# Reviewing a minibinder against a Brevibacillus immunoglobulin-like domain

A phenylalanine between two glycines marked this site, on a strand of a bacterial spore germination immunoglobulin-like domain-containing protein from Brevibacillus. All structures and outcomes here were computed, and none was checked by experiment.

Target: MKEDSQQAFRDVKVAESTVTYTVTGKASVFEGTYQYAVKQNGKVVAEGFGTASKGGPEWGTFTQKITIPSSKLTKNQPLTVELFEIDQESGEMKNKMVLPLK

Starting binder, 91 residues: SPYNLPVSFLAELAASPDGREHYREMKRTLREMQQALDAVEAEHPGDAALIAEYEEQYDEFNRSLFTFQRLLIAEIKRRRREKKGGKGKKQ

Computed backbone of the complex, before any changes:
């Protein structure tokens, strides 16, 4: 009886592919934090808070790195990022800016 | 992890009389965490493990703050409905 002896591969890894976007600018936002949402076809594919170097009313710089798994994206479709704040008194979105990422 | 806060704890904070102050403190903390990460990247650019540790902490707290904001907004809206609804005019 022969056993198959075939360990031809070692330390093999599979990693999920990702896409990274960098959004830069200046912001005057409450406590130096803003929110972002990346959307495709009306669906949010990434979101969170970002920070600026200074809080409002001063203008600070920001660099927002956004990494999205390729599995969340549809090929050859527009992708946008929204930057905004939520007013802590009303709970409503304010100061919204929409930008294409591709 | 001190940065991955349980939802029940965040709900308690959001419902407290100081919920908006907690929100402000958490936003400031996130900004300080970004500054610390930036400093680590500048001072120790080759230490990938240290950088990854700071990034993970930032990402955890970012998510906790996101959860807290949603809870706080829900509380603000609830309080607004209580002031408007159910009280009929007396005059």

The binder's helix 3 lay over the target's F49, reaching E47, Q35 and I86. Helix 2 met the target's T51 and the loops carrying F30, E31, Q88 and E89. Each trial edited the binder and was compared with the parent, the best design up to then.

## Trial 1: R to Y at position 24, R to L at position 31

This pair probably made a far worse binder. On helix 2, position 24 kept the target's F30 but traded E31 for Q88, while L31 only grazed the target's T51, where arginine had rested. The binder's R20 also lost its salt bridge to the target's E89. Removing positive charge beside acidic loops may have contributed.

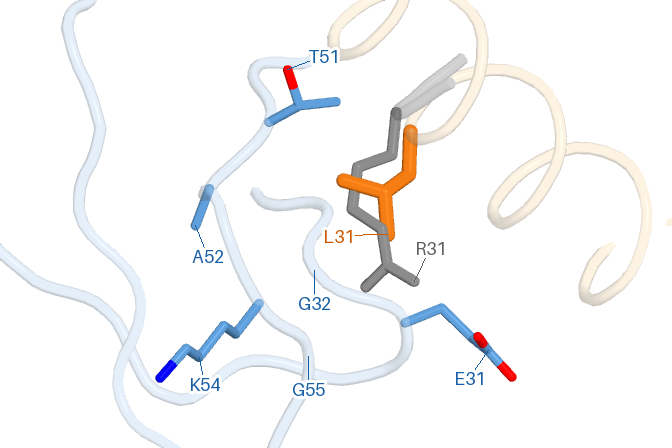
R to L at position 31 near the target's E31, T51 and A52, with the old side chain gray, the new one orange and target residues blue. Throughout, dashed lines are the polar contacts of just the one model drawn; the discussion ignores those that don't recur across predictions.

## Trial 2: R to F at position 20, L to N at position 30, I to T at position 73

Introducing these edits gave much looser predicted binding, with no reliable placement. The binder's L30 had covered the target's F49 and T51, and I73 its I86 and G91, so polar replacements plausibly weakened both patches. Phenylalanine also could not reproduce R20's salt bridge.

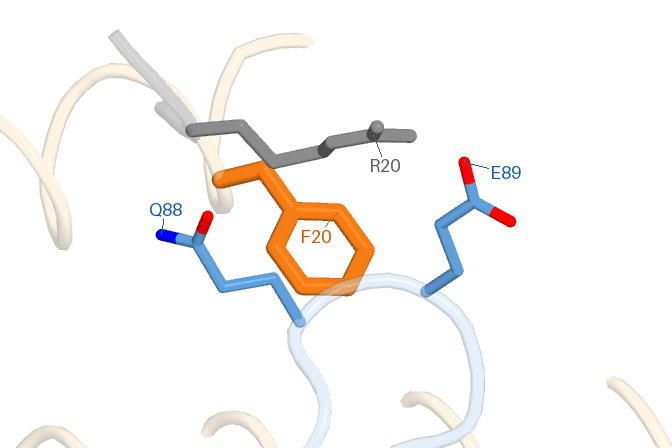
R to F at position 20, with the target's Q88 and E89.

## Trial 3: R to E at position 24, Q to V at position 34

The prediction was a large regression, and the binding arrangement became uncertain. The binder's R24 had lain against the target's F30 and E31, where glutamate might meet repulsion. Valine also shortened a side chain that had reached the target's T51.

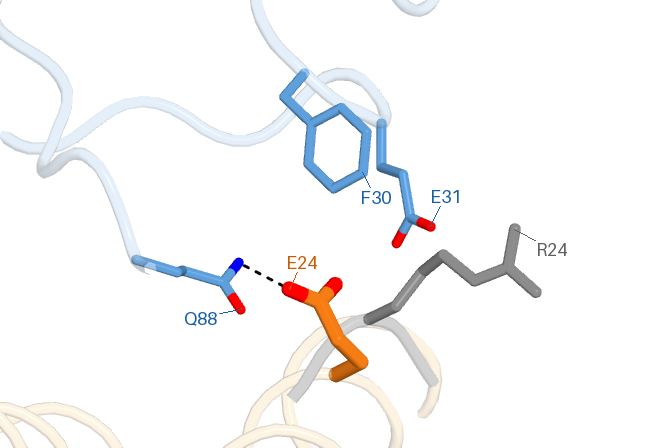
R to E at position 24, with the target's F30, E31 and Q88.

## Trial 4: Q to E at position 34, L to I at position 65, F to A at position 66

Modelling suggested much poorer binding and found no dependable pose. The binder's L65 and F66 had both covered the target's F49, which a differently branched isoleucine and a small alanine may have left exposed. Glutamate additionally put charge beside the target's T51.

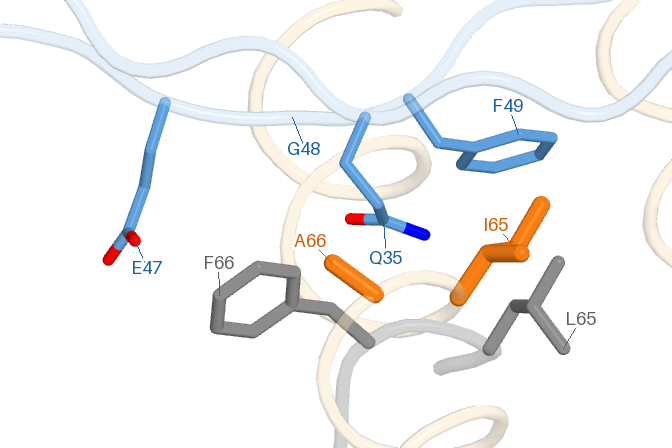
F to A at position 66 and L to I at position 65, with the target's E47, G48 and F49.

## Trial 5: L to M at position 5

Predicted binding was improved, and this variant became the parent. Neither side chain at this loop position touched the target consistently, so the contacts offered no explanation.

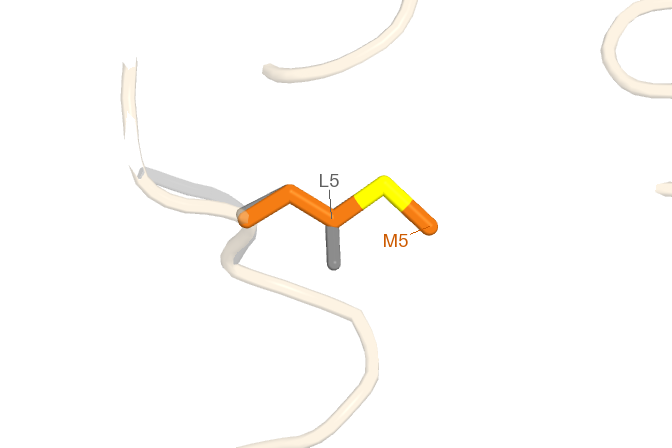
L to M at position 5, with no target residue near enough to draw.

## Trial 6: R to Y at position 31, Y to L at position 58, Q to F at position 69

In short, binding was likely far worse, with no trustworthy complex. The binder's R31 had met the target's G32 and T51, Y58 had brushed the F49 strand, and Q69 had hydrogen-bonded to the target's Q35. Rigid rings at 31 and 69 may have fitted poorly.

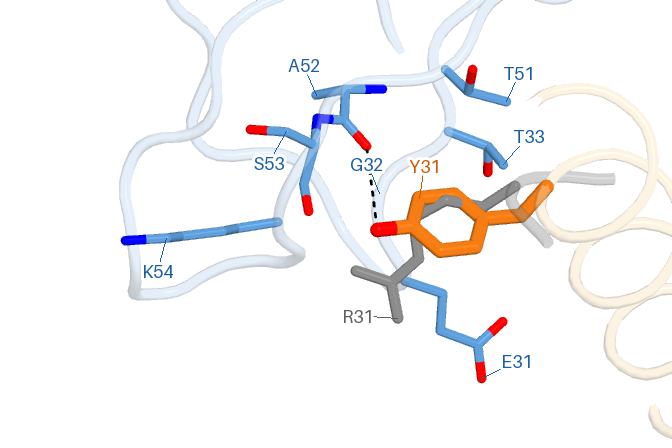
R to Y at position 31, with the target's E31, G32, T51 and A52.

## Trial 7: R to T at position 20

This was probably a worse binder. Arginine had leaned on the target's E89 and formed a salt bridge, whereas threonine only skimmed Q88. As a lone edit, it suggested that length or positive charge helped here.

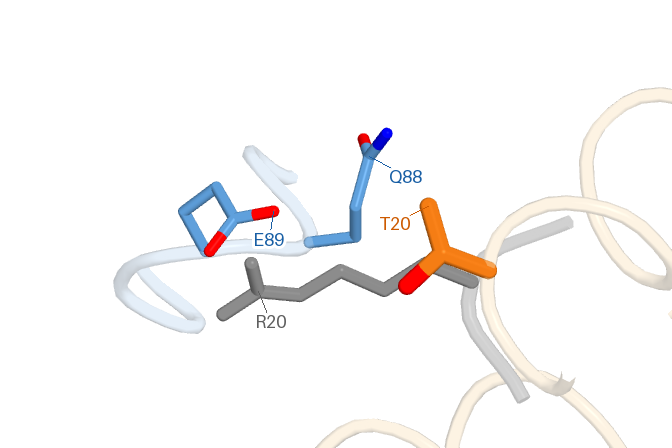
R to T at position 20, with the target's Q88 and E89.

## Trial 8: K to S at position 27, N to L at position 62, L to F at position 65

With these edits, modelled binding was much looser and the pose unresolved. Serine lacked the reach of K27, which had spanned the target's F30, E31 and T33. Leucine could not replace N62's hydrogen bond to the backbone of the target's F49, and phenylalanine at 65 may have crowded that residue's ring.

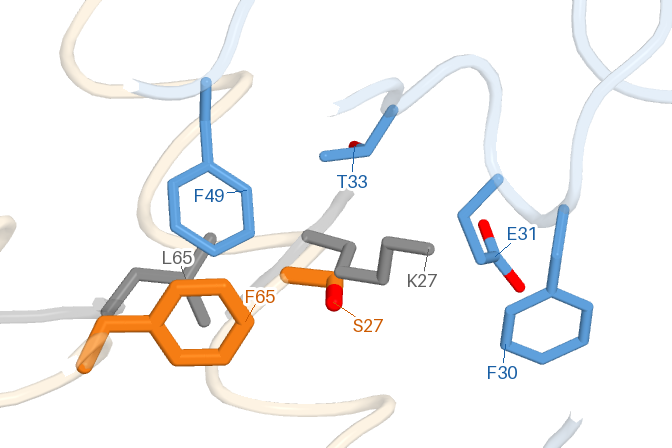
K to S at position 27 and L to F at position 65, with the target's F30, E31, T33 and F49.

## Trial 9: R to D at position 31, Q to H at position 69

A steep regression was predicted, with no convincing docking. Aspartate put negative charge near the target's E31, and histidine put a ring where glutamine had fitted among the target's Q35, F49 and I86. Either could have been responsible.

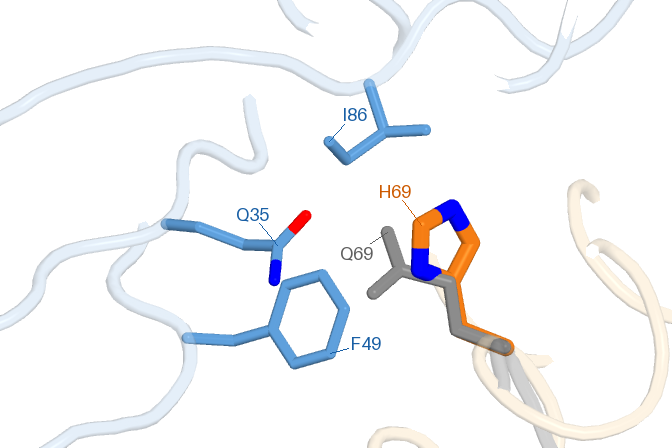
Q to H at position 69, laid onto the parent's pose, with the target's Q35, F49 and I86.

## Trial 10: Y to F at position 23, F to V at position 66

The model suggested better binding, and both edits were carried forward. Without its hydroxyl, the binder's F23 kept the target's Q88 and also reached F49. The smaller V66 still covered the target's E47, G48 and F49, perhaps allowing a closer fit. The binder's R31 gained hydrogen bonds to the target's G32 and A52 backbone, while K27 traded backbone bonds for a salt bridge to the target's E31.

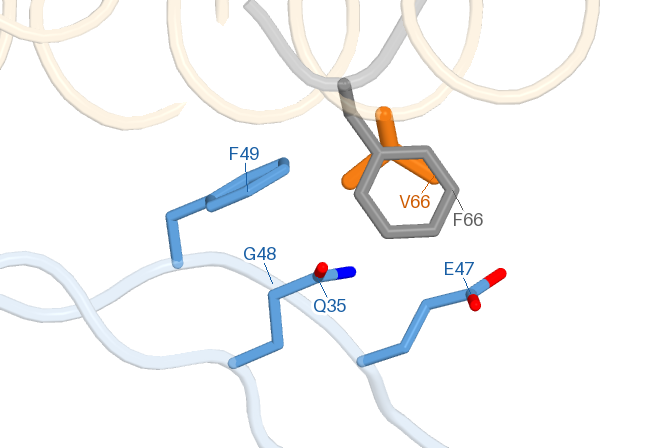
F to V at position 66, with the target's E47, G48 and F49.

## Trial 11: R to T at position 24, R to F at position 31, K to N at position 77

Computed binding was impaired. The binder's T24 hydrogen-bonded to the target's Q88 but gave up a salt bridge to E31. Its F31 still lay on the target's G32 and T51 but could not make arginine's backbone hydrogen bonds. Position 77 had no lasting contact either way. The combined loss of positive charge may have mattered.

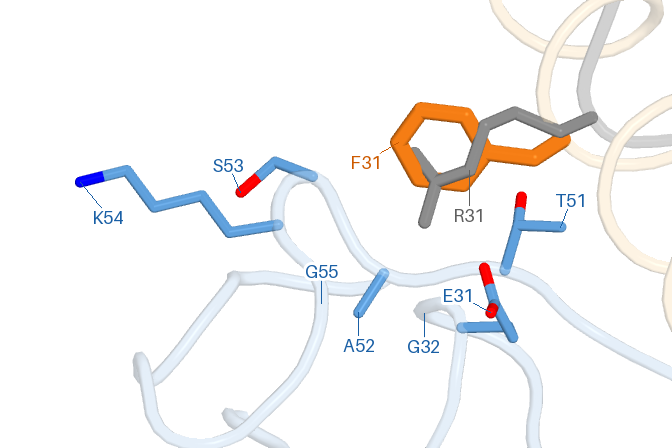
R to F at position 31, with the target's G32, T51 and S53.

## Trial 12: R to V at position 24, Q to S at position 69

The likely result was no change, so the parent stayed. The binder's V24 rested on the target's F30 and E31, and R28 took over the salt bridge. Serine at 69 kept the target's F49 but lost Q35 and I86, suggesting that the Q35 hydrogen bond was dispensable.

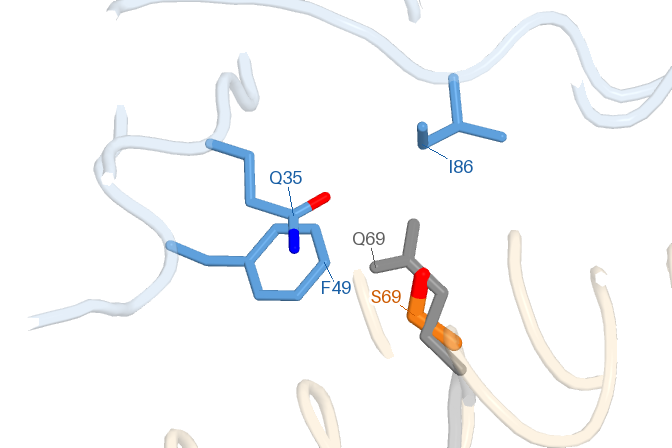
Q to S at position 69, with the target's Q35, F49 and I86.

## Trial 13: R to T at position 20, L to F at position 65, Q to T at position 69

These probably made a far worse binder, and the pose shifted. The binder's F65 and T69 both left the target's F49, with T69 landing on F30 and I86. Its T20 moved from the edge of the target's Q88 and E89 to graze E31. Phenylalanine at 65 was again a suspect, though never tried alone.

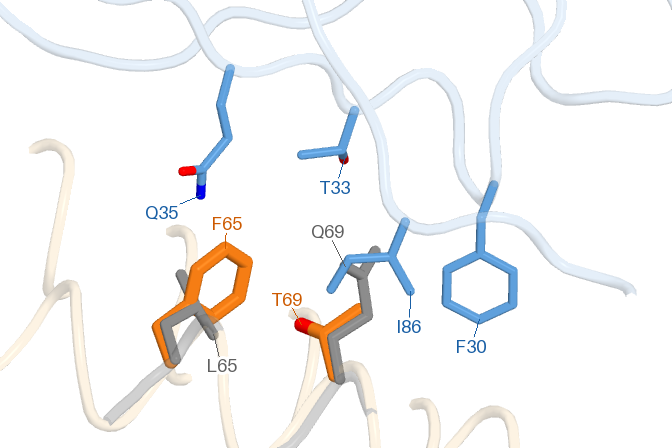
Q to T at position 69 and L to F at position 65, the old binder laid onto the new pose, with the target's F30, T33, Q35 and I86.

## Trial 14: N to F at position 4, Q to M at position 69, R to K at position 70

Introducing these left predicted binding about steady, and the parent was retained. The binder's M69 kept the target's F49 and I86 without bonding to Q35, and K70 preserved arginine's salt bridge to the target's E47. Loop position 4 still made no consistent contact.

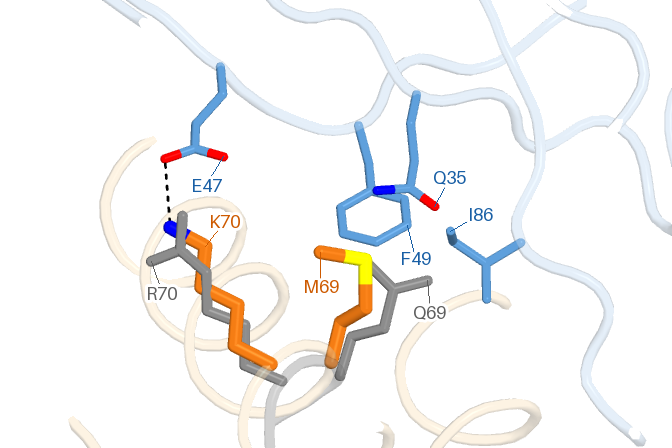
Q to M at position 69 and R to K at position 70, with the target's Q35, E47, F49 and I86.

## Trial 15: Y to K at position 58, Q to M at position 69

This was a large predicted regression. The binder's Y58 had hydrogen-bonded to the backbone of the target's F49, whereas lysine held no contact. Its M69 touched the target's Q35 and F49 but left I86. Since methionine had been tolerated in trial 14, position 58 was the likelier cause.

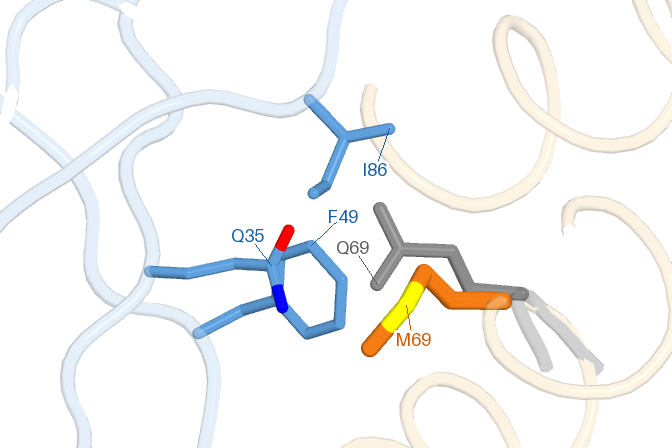
Q to M at position 69, with the target's Q35, F49 and I86.

## Trial 16: K to M at position 27, Q to S at position 69, I to V at position 73

The prediction pointed to better binding, and all three edits were kept. The binder's M27 spread over the target's F30, E31 and T33, while R28 assumed lysine's salt bridge. Its S69 retained only the target's F49, V73 kept I86 and G91, and I76 reached Q88. Smaller side chains may have let helix 3 settle closer, though no edit was isolated. The binder's Y58 lost its backbone bond, so that bond alone could hardly explain trial 15.

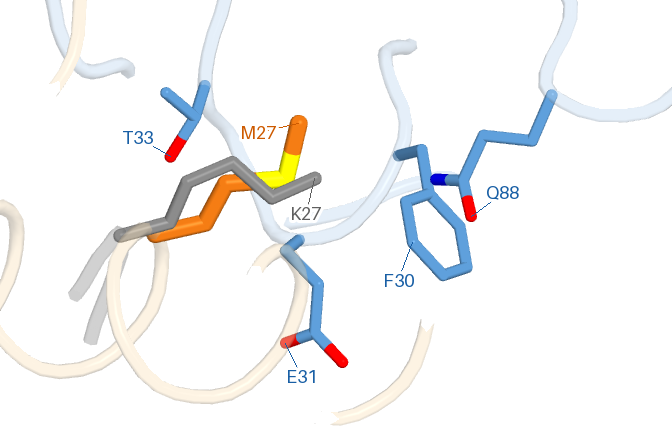
K to M at position 27, with the target's F30, E31, T33 and Q88.

## The resulting design

The best design combined trials 5, 10 and 16. Its modelled interface was confident, and its predicted binding far better than at the start.

Final binder: SPYNMPVSFLAELAASPDGREHFREMMRTLREMQQALDAVEAEHPGDAALIAEYEEQYDEFNRSLVTFSRLLVAEIKRRRREKKGGKGKKQ

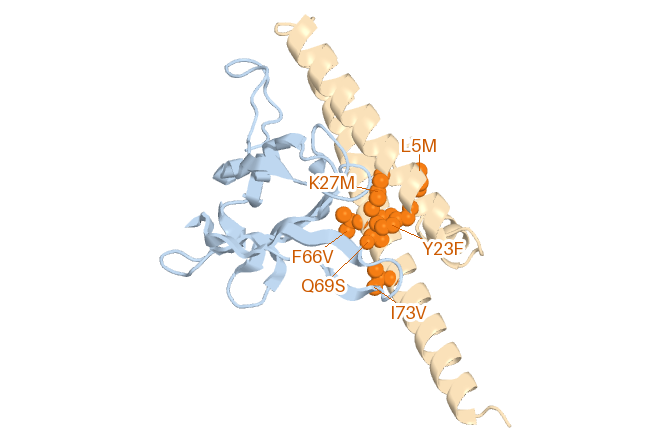
The final complex, target pale blue and binder pale orange, with side chains that differ from the start as orange spheres.

## What this target wants

The predictions favored surrounding the target's F49 with the binder's nonpolar F23, L30, L65 and V66, plus a small S69, while N62 hydrogen-bonded to the strand's backbone. They also favored methionine at 27 across the target's F30 and T33, a compact hydrophobe at 73 against its I86 and G91, and keeping tyrosine at 58.

Around the rim, they favored arginine at 20 and 31, with the binder's R28, R70 and K77 pairing with the target's E31, E47 and E92. Position 24 tolerated valine, and 70 lysine.

They disfavored threonine at 20 and, less certainly because the edits came in groups, acids at 24 or 31, rings at 31, 65 or 69, polar residues at 30 or 73, and very short side chains at 27 or 66.